Substitutions in a minibinder against a cyanobacterial SnoaL-like protein

The target is a SnoaL-like domain-containing protein from Cyanobacteriota.

Target sequence: MNSSPQHPIPADMSREHPNVTLIQTFYTCFNQRDHKGMMRCYHPEIHFSDALFDLNGDAVAAMWYMFCRNAMDLQVILTDAAANEHAGIAHWEATYHFSETGRQVHNIVAAQFDFKAGKIIRHHDDWDFWQWSDMALGATGRFLGWTPVVKNATRKKAGKKLADFIESLSAQETAEYRILGGE

Starting binder sequence: MSKEEKRKLRKKHPKPYRKLDKKILKLLKAFLKALEAALSAKGLEDSYNRDIIEEAIKMVKEEIEELS

A model of the two together, with the target as the first chain:
Amino acid sequence: MNSSPQHPIPADMSREHPNVTLIQTFYTCFNQRDHKGMMRCYHPEIHFSDALFDLNGDAVAAMWYMFCRNAMDLQVILTDAAANEHAGIAHWEATYHFSETGRQVHNIVAAQFDFKAGKIIRHHDDWDFWQWSDMALGATGRFLGWTPVVKNATRKKAGKKLADFIESLSAQETAEYRILGGE
Amino acid sequence: MSKEEKRKLRKKHPKPYRKLDKKILKLLKAFLKALEAALSAKGLEDSYNRDIIEEAIKMVKEEIEELS
């Protein structure tokens, strides 16, 4: 598939560790838009962060549910993963149409994970906001997406969209993403 | 750093922050003009991009007010 060597991995990690299977499951589920399968990979005290979101617990589940509901043409490819008993990394790519603008996006992501009790408890996605905004927003992203103000405005809009999504859900739909439980 | 924490530091060490604030204010005002031009020139862009630029303008105006 990839003919080139994958990214270097930390000396204390392995591509063969059982936590790599957990990472692989997460992205297989994401590619299938199986938000419940994704949430089974997470610890209830999950903390997720990226360029647009910084969320804990059930809010993380709601975010992934929203993405899975909105991404009719999503394709997710995991290109590399490595882990040890405490931490993991992954490189993955997403191709989709950004629902707000209809523009096609090919996002390239480096993920970092912490594990607890066989689950992901911390998940950080690192991707280039300016490159993403060029694709997703067009000229606005190309010419202004490098600025902190446009990034922060986009973060505010993303947060509001998630809050509005959560408010739009029926009791049954809300139960669909709260498999993480608690506090 | 929060806005409250920034105000506290400016009261405690006014001279260095006054000089920095003048430089930042100049840049923010120039950037505001660029955002407003983009909003006018980008009338053909979708409503989402318009909303992003309008929010950015609001944020820049708030920062200018805080530093003034």

All structures and binding effects described here, however plausible, are computed predictions and not measurements.

The first mutant, G43L/N49G, changes a loop residue and a helix 3 residue in the starting binder, which has no reliable pose from which to read contacts. Its interaction with the target is predicted to benefit. Binder Leu43 grazes target Ala139, and Gly49 grazes target Thr140. Removing the asparagine side chain may let the helix approach more closely, but the two effects cannot be separated. This mutant becomes the reference, the design on which further substitutions are made.

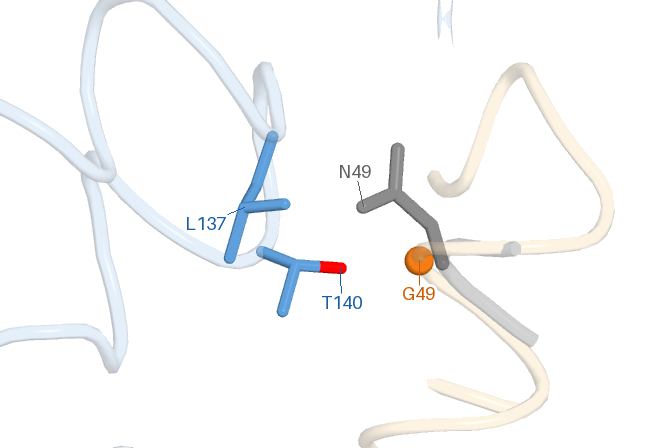
N49G beside target Leu137 and Thr140, with the old side chain gray, the new one orange and target residues blue. Dashes in these pictures mark polar contacts in a single prediction; the text counts only contacts that most of the models share.

F31W enlarges an aromatic residue in binder helix 2 that rests on target Thr147 and Val149. The predicted binding outlook is neutral. Trp31 keeps only Val149, which gains binder Leu35 as a partner and loses Met59. Contacts seem merely to be redistributed, and the reference stands.

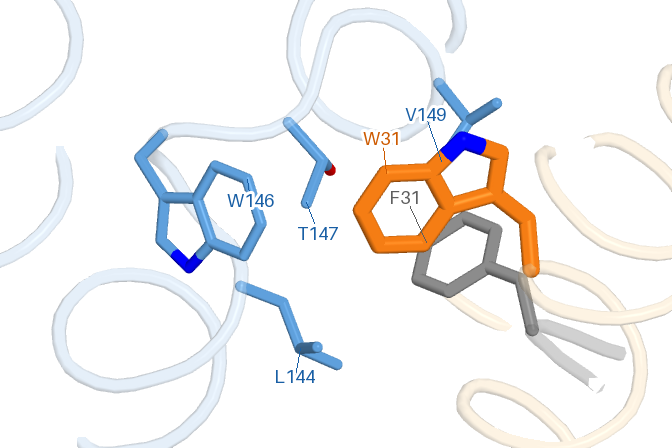
F31W with target Leu144, Trp146, Thr147 and Val149.

I52F replaces an isoleucine in binder helix 3 that lies against target Leu137, Thr154 and Lys157. Under this substitution, the interface is expected to become far weaker. The model no longer places the binder with confidence, perhaps because a rigid ring cannot fit the space the isoleucine fills. Ile52 is retained.

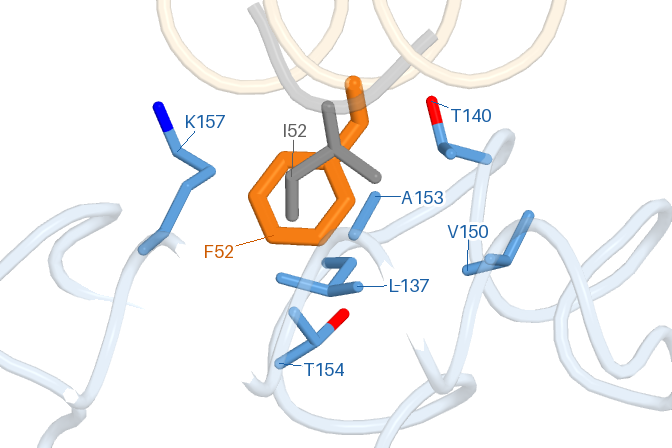
I52F among target Leu137, Thr140, Ala153, Thr154 and Lys157.

L43I/A56P alters binder Leu43, which grazes target Ala139, and Ala56 in helix 3, which sits against target Val149. The modelled interaction suffers greatly. No dependable pose remains, and both substitutions are dropped. Proline lacks the amide hydrogen needed within a helix and is the likelier cause, although Ile43 is not tested alone.

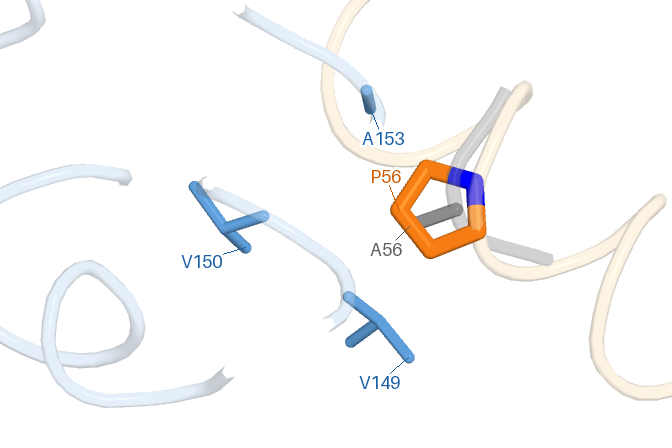
A56P near target Val149, Val150 and Ala153.

In F31W/L44Y/M59I, the outgoing binder residues are Phe31, on target Thr147 and Val149; Leu44 in the loop, on Ala139 and Thr140; and Met59 in helix 3, on Val149, Asn152, Ala153 and Lys156. The computed outlook for binding is positive. Trp31 adds target Trp146, Tyr44 only brushes the leucine's partners, and Ile59 gives up Val149 to binder Leu35. Binder Leu43 now meets target Phe143 and forms a backbone hydrogen bond with Thr140, although the Ile52 contact with target Leu137 and the Glu55 contact with target Lys156 lapse. Since F31W alone is neutral, the gain probably needs at least one of the other substitutions. All three enter the reference.

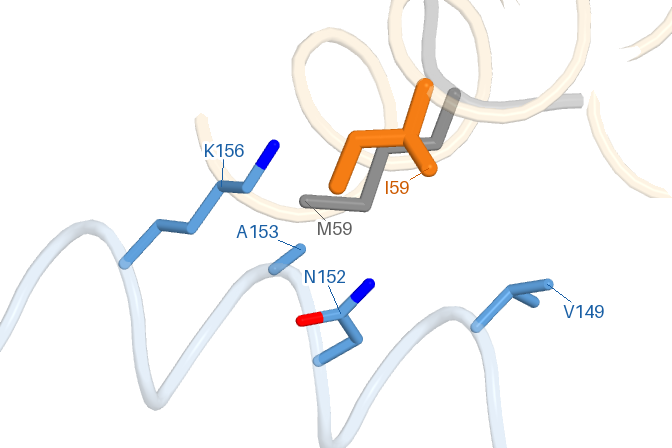
M59I with target Val149, Asn152, Ala153 and Lys156.

E45L exchanges a binder loop glutamate that forms a salt bridge with target Arg103 and lies against Ala139. With this substitution, the interface is predicted to weaken sharply. Leu45 makes only glancing contact with target Arg103, Gly138 and Ala139, and binder Trp31 and Leu35 lose contacts as well. A new backbone hydrogen bond between binder Gly49 and target Thr140 does not compensate. The lost charge pair is the likely cause, and Glu45 stays.

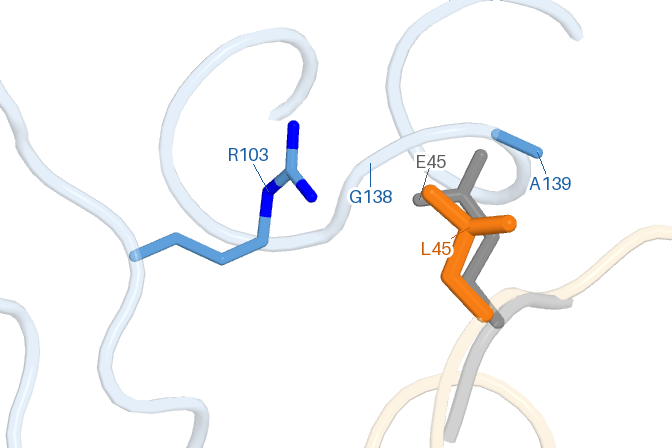
E45L beside target Arg103, Gly138 and Ala139.

L35I/Y48H changes binder Leu35 in helix 2, which touches target Val149, and Tyr48 in helix 3, which spans target Phe98, Glu100, Thr101, Leu137 and Lys157. The interaction is expected to suffer. Ile35 keeps Val149 and binder Ala38 picks up target Leu144, but His48 retains only Glu100 and Thr101. The smaller, more polar ring plausibly leaves a hydrophobic patch uncovered, though Ile35 may also contribute. Neither is kept.

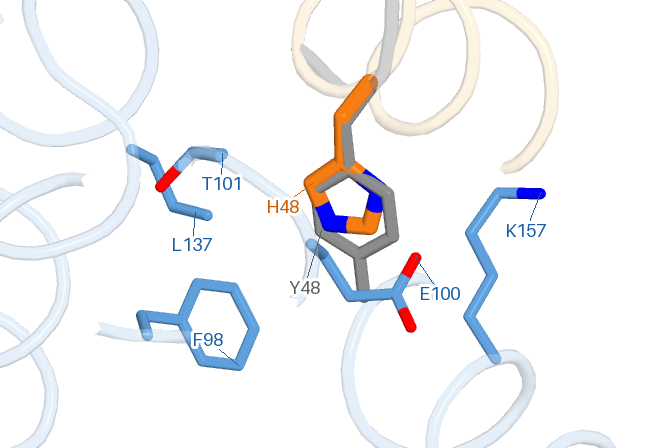
Y48H with target Phe98, Glu100, Thr101, Leu137 and Lys157.

D46E lengthens an acidic residue in the binder loop that rests on target Thr101. The predicted binding outlook is favorable. Glu46 keeps that contact and adds a salt bridge to target Arg103, which the extra methylene apparently brings within reach. Binder Leu43 settles onto target Ala139, while Trp31 slips off target Trp146 and Thr147. Glu46 joins the reference.

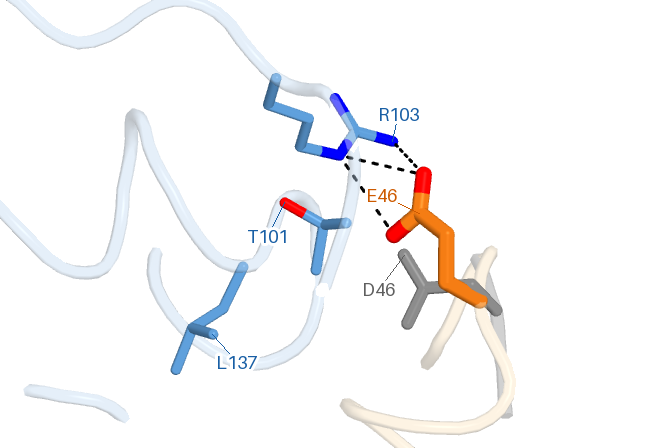
D46E near target Thr101, Arg103 and Leu137.

E4K reverses a charge in binder helix 1, at a position with no lasting target contact. The modelled interface becomes neither stronger nor weaker. Lys4 also stays clear of the target, which presumably explains the indifference, and the reference is unchanged.

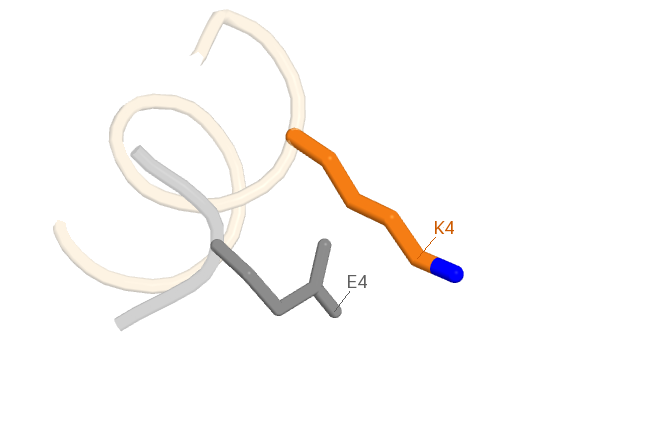
E4K, with the old binder laid onto the new pose and no target residue close enough to be drawn.

L43Y/D51Y/I53F introduces three aromatic residues into the binder. Leu43 lies against target Ala139, Phe143 and Leu144 and makes a backbone hydrogen bond with Thr140; in helix 3, Asp51 grazes target Lys157 and Ile53 contacts Thr140 and Leu144. The predicted interaction deteriorates severely. No reliable pose emerges, and the mutant is discarded. Rings at 43 and 53 may crowd each other around target Leu144, but no single substitution can be blamed.

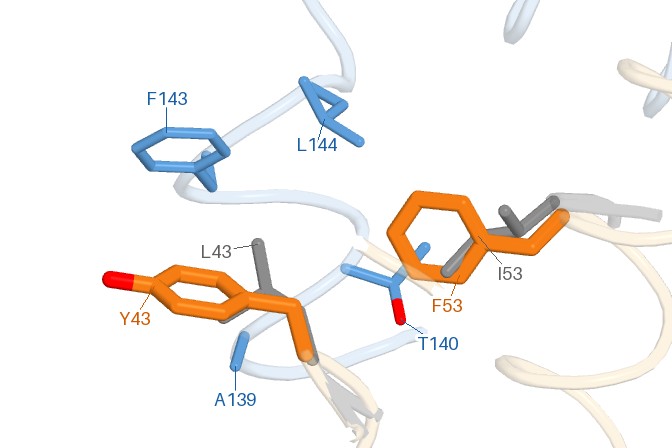
L43Y and I53F with target Ala139, Thr140, Phe143 and Leu144.

V60A trims a valine in binder helix 3 that presses on target Val149. The computed binding outlook is positive. Ala60 scarcely reaches Val149, but binder Trp31 regains target Trp146 and Thr147, and Leu35 moves from target Val149 to Leu144, which binder Leu43 releases. Less bulk may let the neighboring side chains seat better, and alanine also suits a helix better than valine. This mutant becomes the reference.

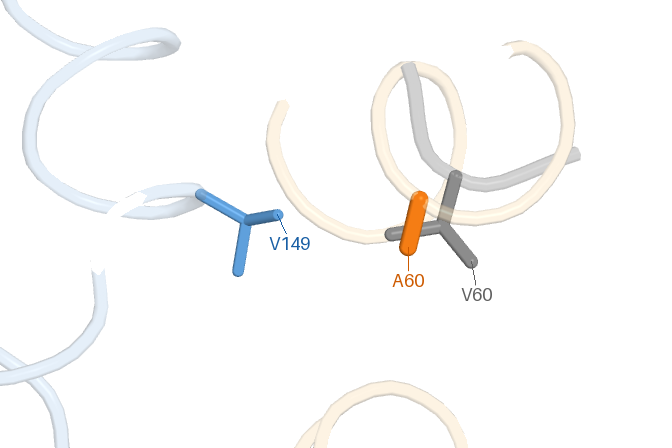
V60A beside target Val149.

A56L enlarges the binder alanine lying against target Val149 and Val150. Under this substitution, the interface is expected to become much weaker. The binder loses its well-defined pose, suggesting that the helix runs too close to the target here to admit a leucine. Ala56 is retained.

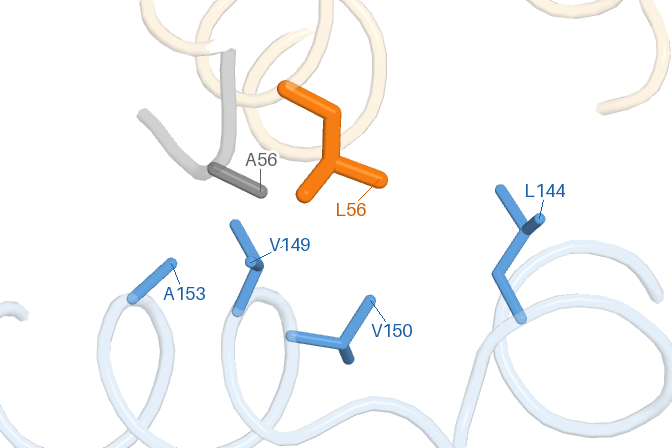
A56L among target Leu144, Val149, Val150 and Ala153.

E55A removes a glutamate in binder helix 3 that touches target Ala153 and forms a salt bridge with Lys156. The predicted interaction is essentially unaffected. Ala55 keeps only Ala153, and binder Ile52 loses target Thr140. The salt bridge seems to be worth little, possibly because water competes for both charges. The reference keeps Glu55.

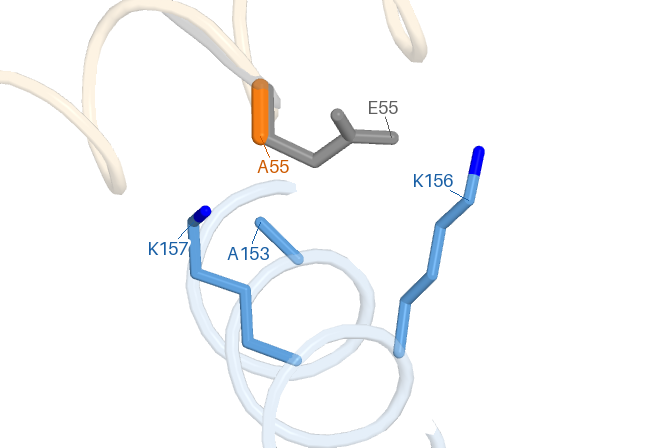
E55A with target Ala153, Lys156 and Lys157.

E46R reverses the charge of the binder residue that contacts target Thr101 and pairs with Arg103. The modelled outlook for binding is negative. Arg46 stays on Thr101 and hydrogen-bonds to its backbone, but the salt bridge is gone, as is the contact of binder Ile52 with target Thr140. A positive charge is probably a poor neighbor for Arg103, and Glu46 stays.

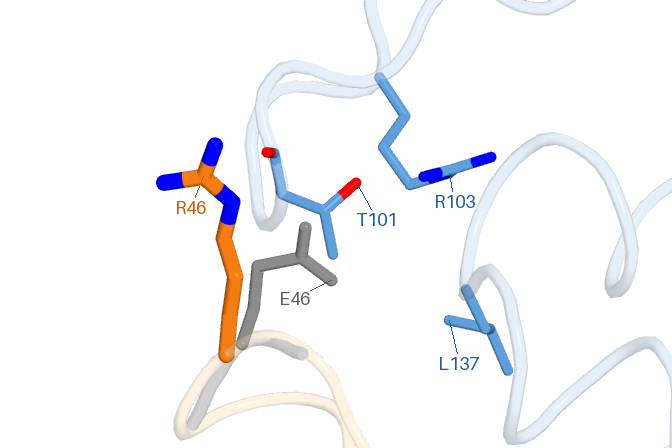
E46R near target Thr101, Arg103 and Leu137.

E46D/I59Y shortens binder Glu46, the partner of target Thr101 and Arg103, and replaces Ile59, which lies on target Asn152, Ala153 and Lys156. The interface is predicted to become weaker. Asp46 reaches only Thr101, while Tyr59 contacts Val149 and hydrogen-bonds to Asn152 but leaves Ala153 and Lys156. Binder Asp51 gains a salt bridge with target Lys157, yet this does not offset the losses. The result agrees with the earlier advantage of glutamate at 46, so the effect of Tyr59 itself is uncertain. Neither substitution is kept.

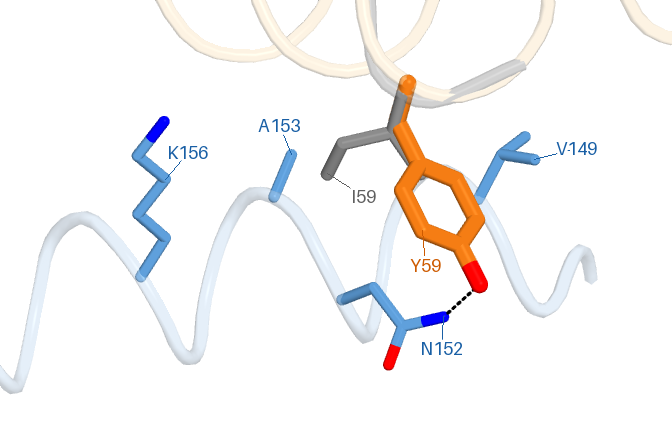
I59Y with target Val149, Asn152, Ala153 and Lys156.

The best design overall is the reference reached with V60A, which carries F31W/G43L/L44Y/D46E/N49G/M59I/V60A. It is predicted to bind far better than the starting design, with a confidently modelled interface.

Final binder sequence: MSKEEKRKLRKKHPKPYRKLDKKILKLLKAWLKALEAALSAKLYEESYGRDIIEEAIKIAKEEIEELS

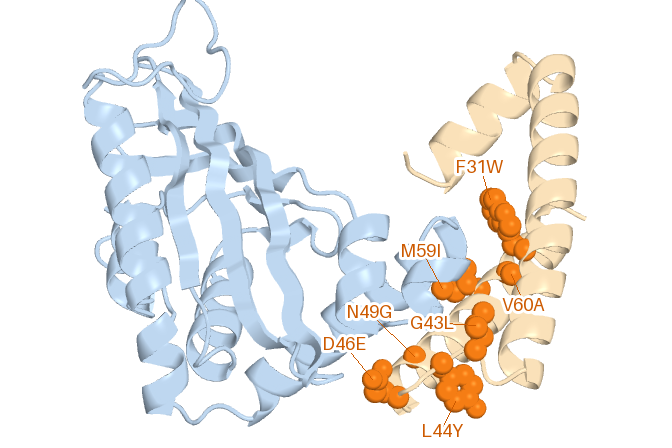
The final complex, with the target pale blue, the binder pale orange and side chains that differ from the start as orange spheres.

For this target, the predictions favor closely fitted, largely hydrophobic packing by binder helix 3. Tyr48 supplies a large ring across target Phe98, Leu137 and Lys157; Ile52, Ile53 and Ile59 supply aliphatic side chains along the target surface from Thr140 to Lys156; and alanine suits positions 56 and 60 opposite target Val149. Binder Trp31 covers target Trp146 through Val149, Leu35 meets target Leu144, and Leu43 lies on target Ala139 and Phe143, although none of these three is shown to help alone. Nor is binder Gly49, which enters together with Leu43.

The predictions also favor glutamates at binder positions 45 and 46, both long enough to pair with target Arg103, whereas the charges at binder positions 4 and 55 appear dispensable. They disfavor leucine at 45, aspartate or arginine at 46, phenylalanine at 52 and leucine at 56. Proline at 56, histidine at 48 and rings at 43, 51 and 53 also warrant caution, though each is tested only alongside other substitutions.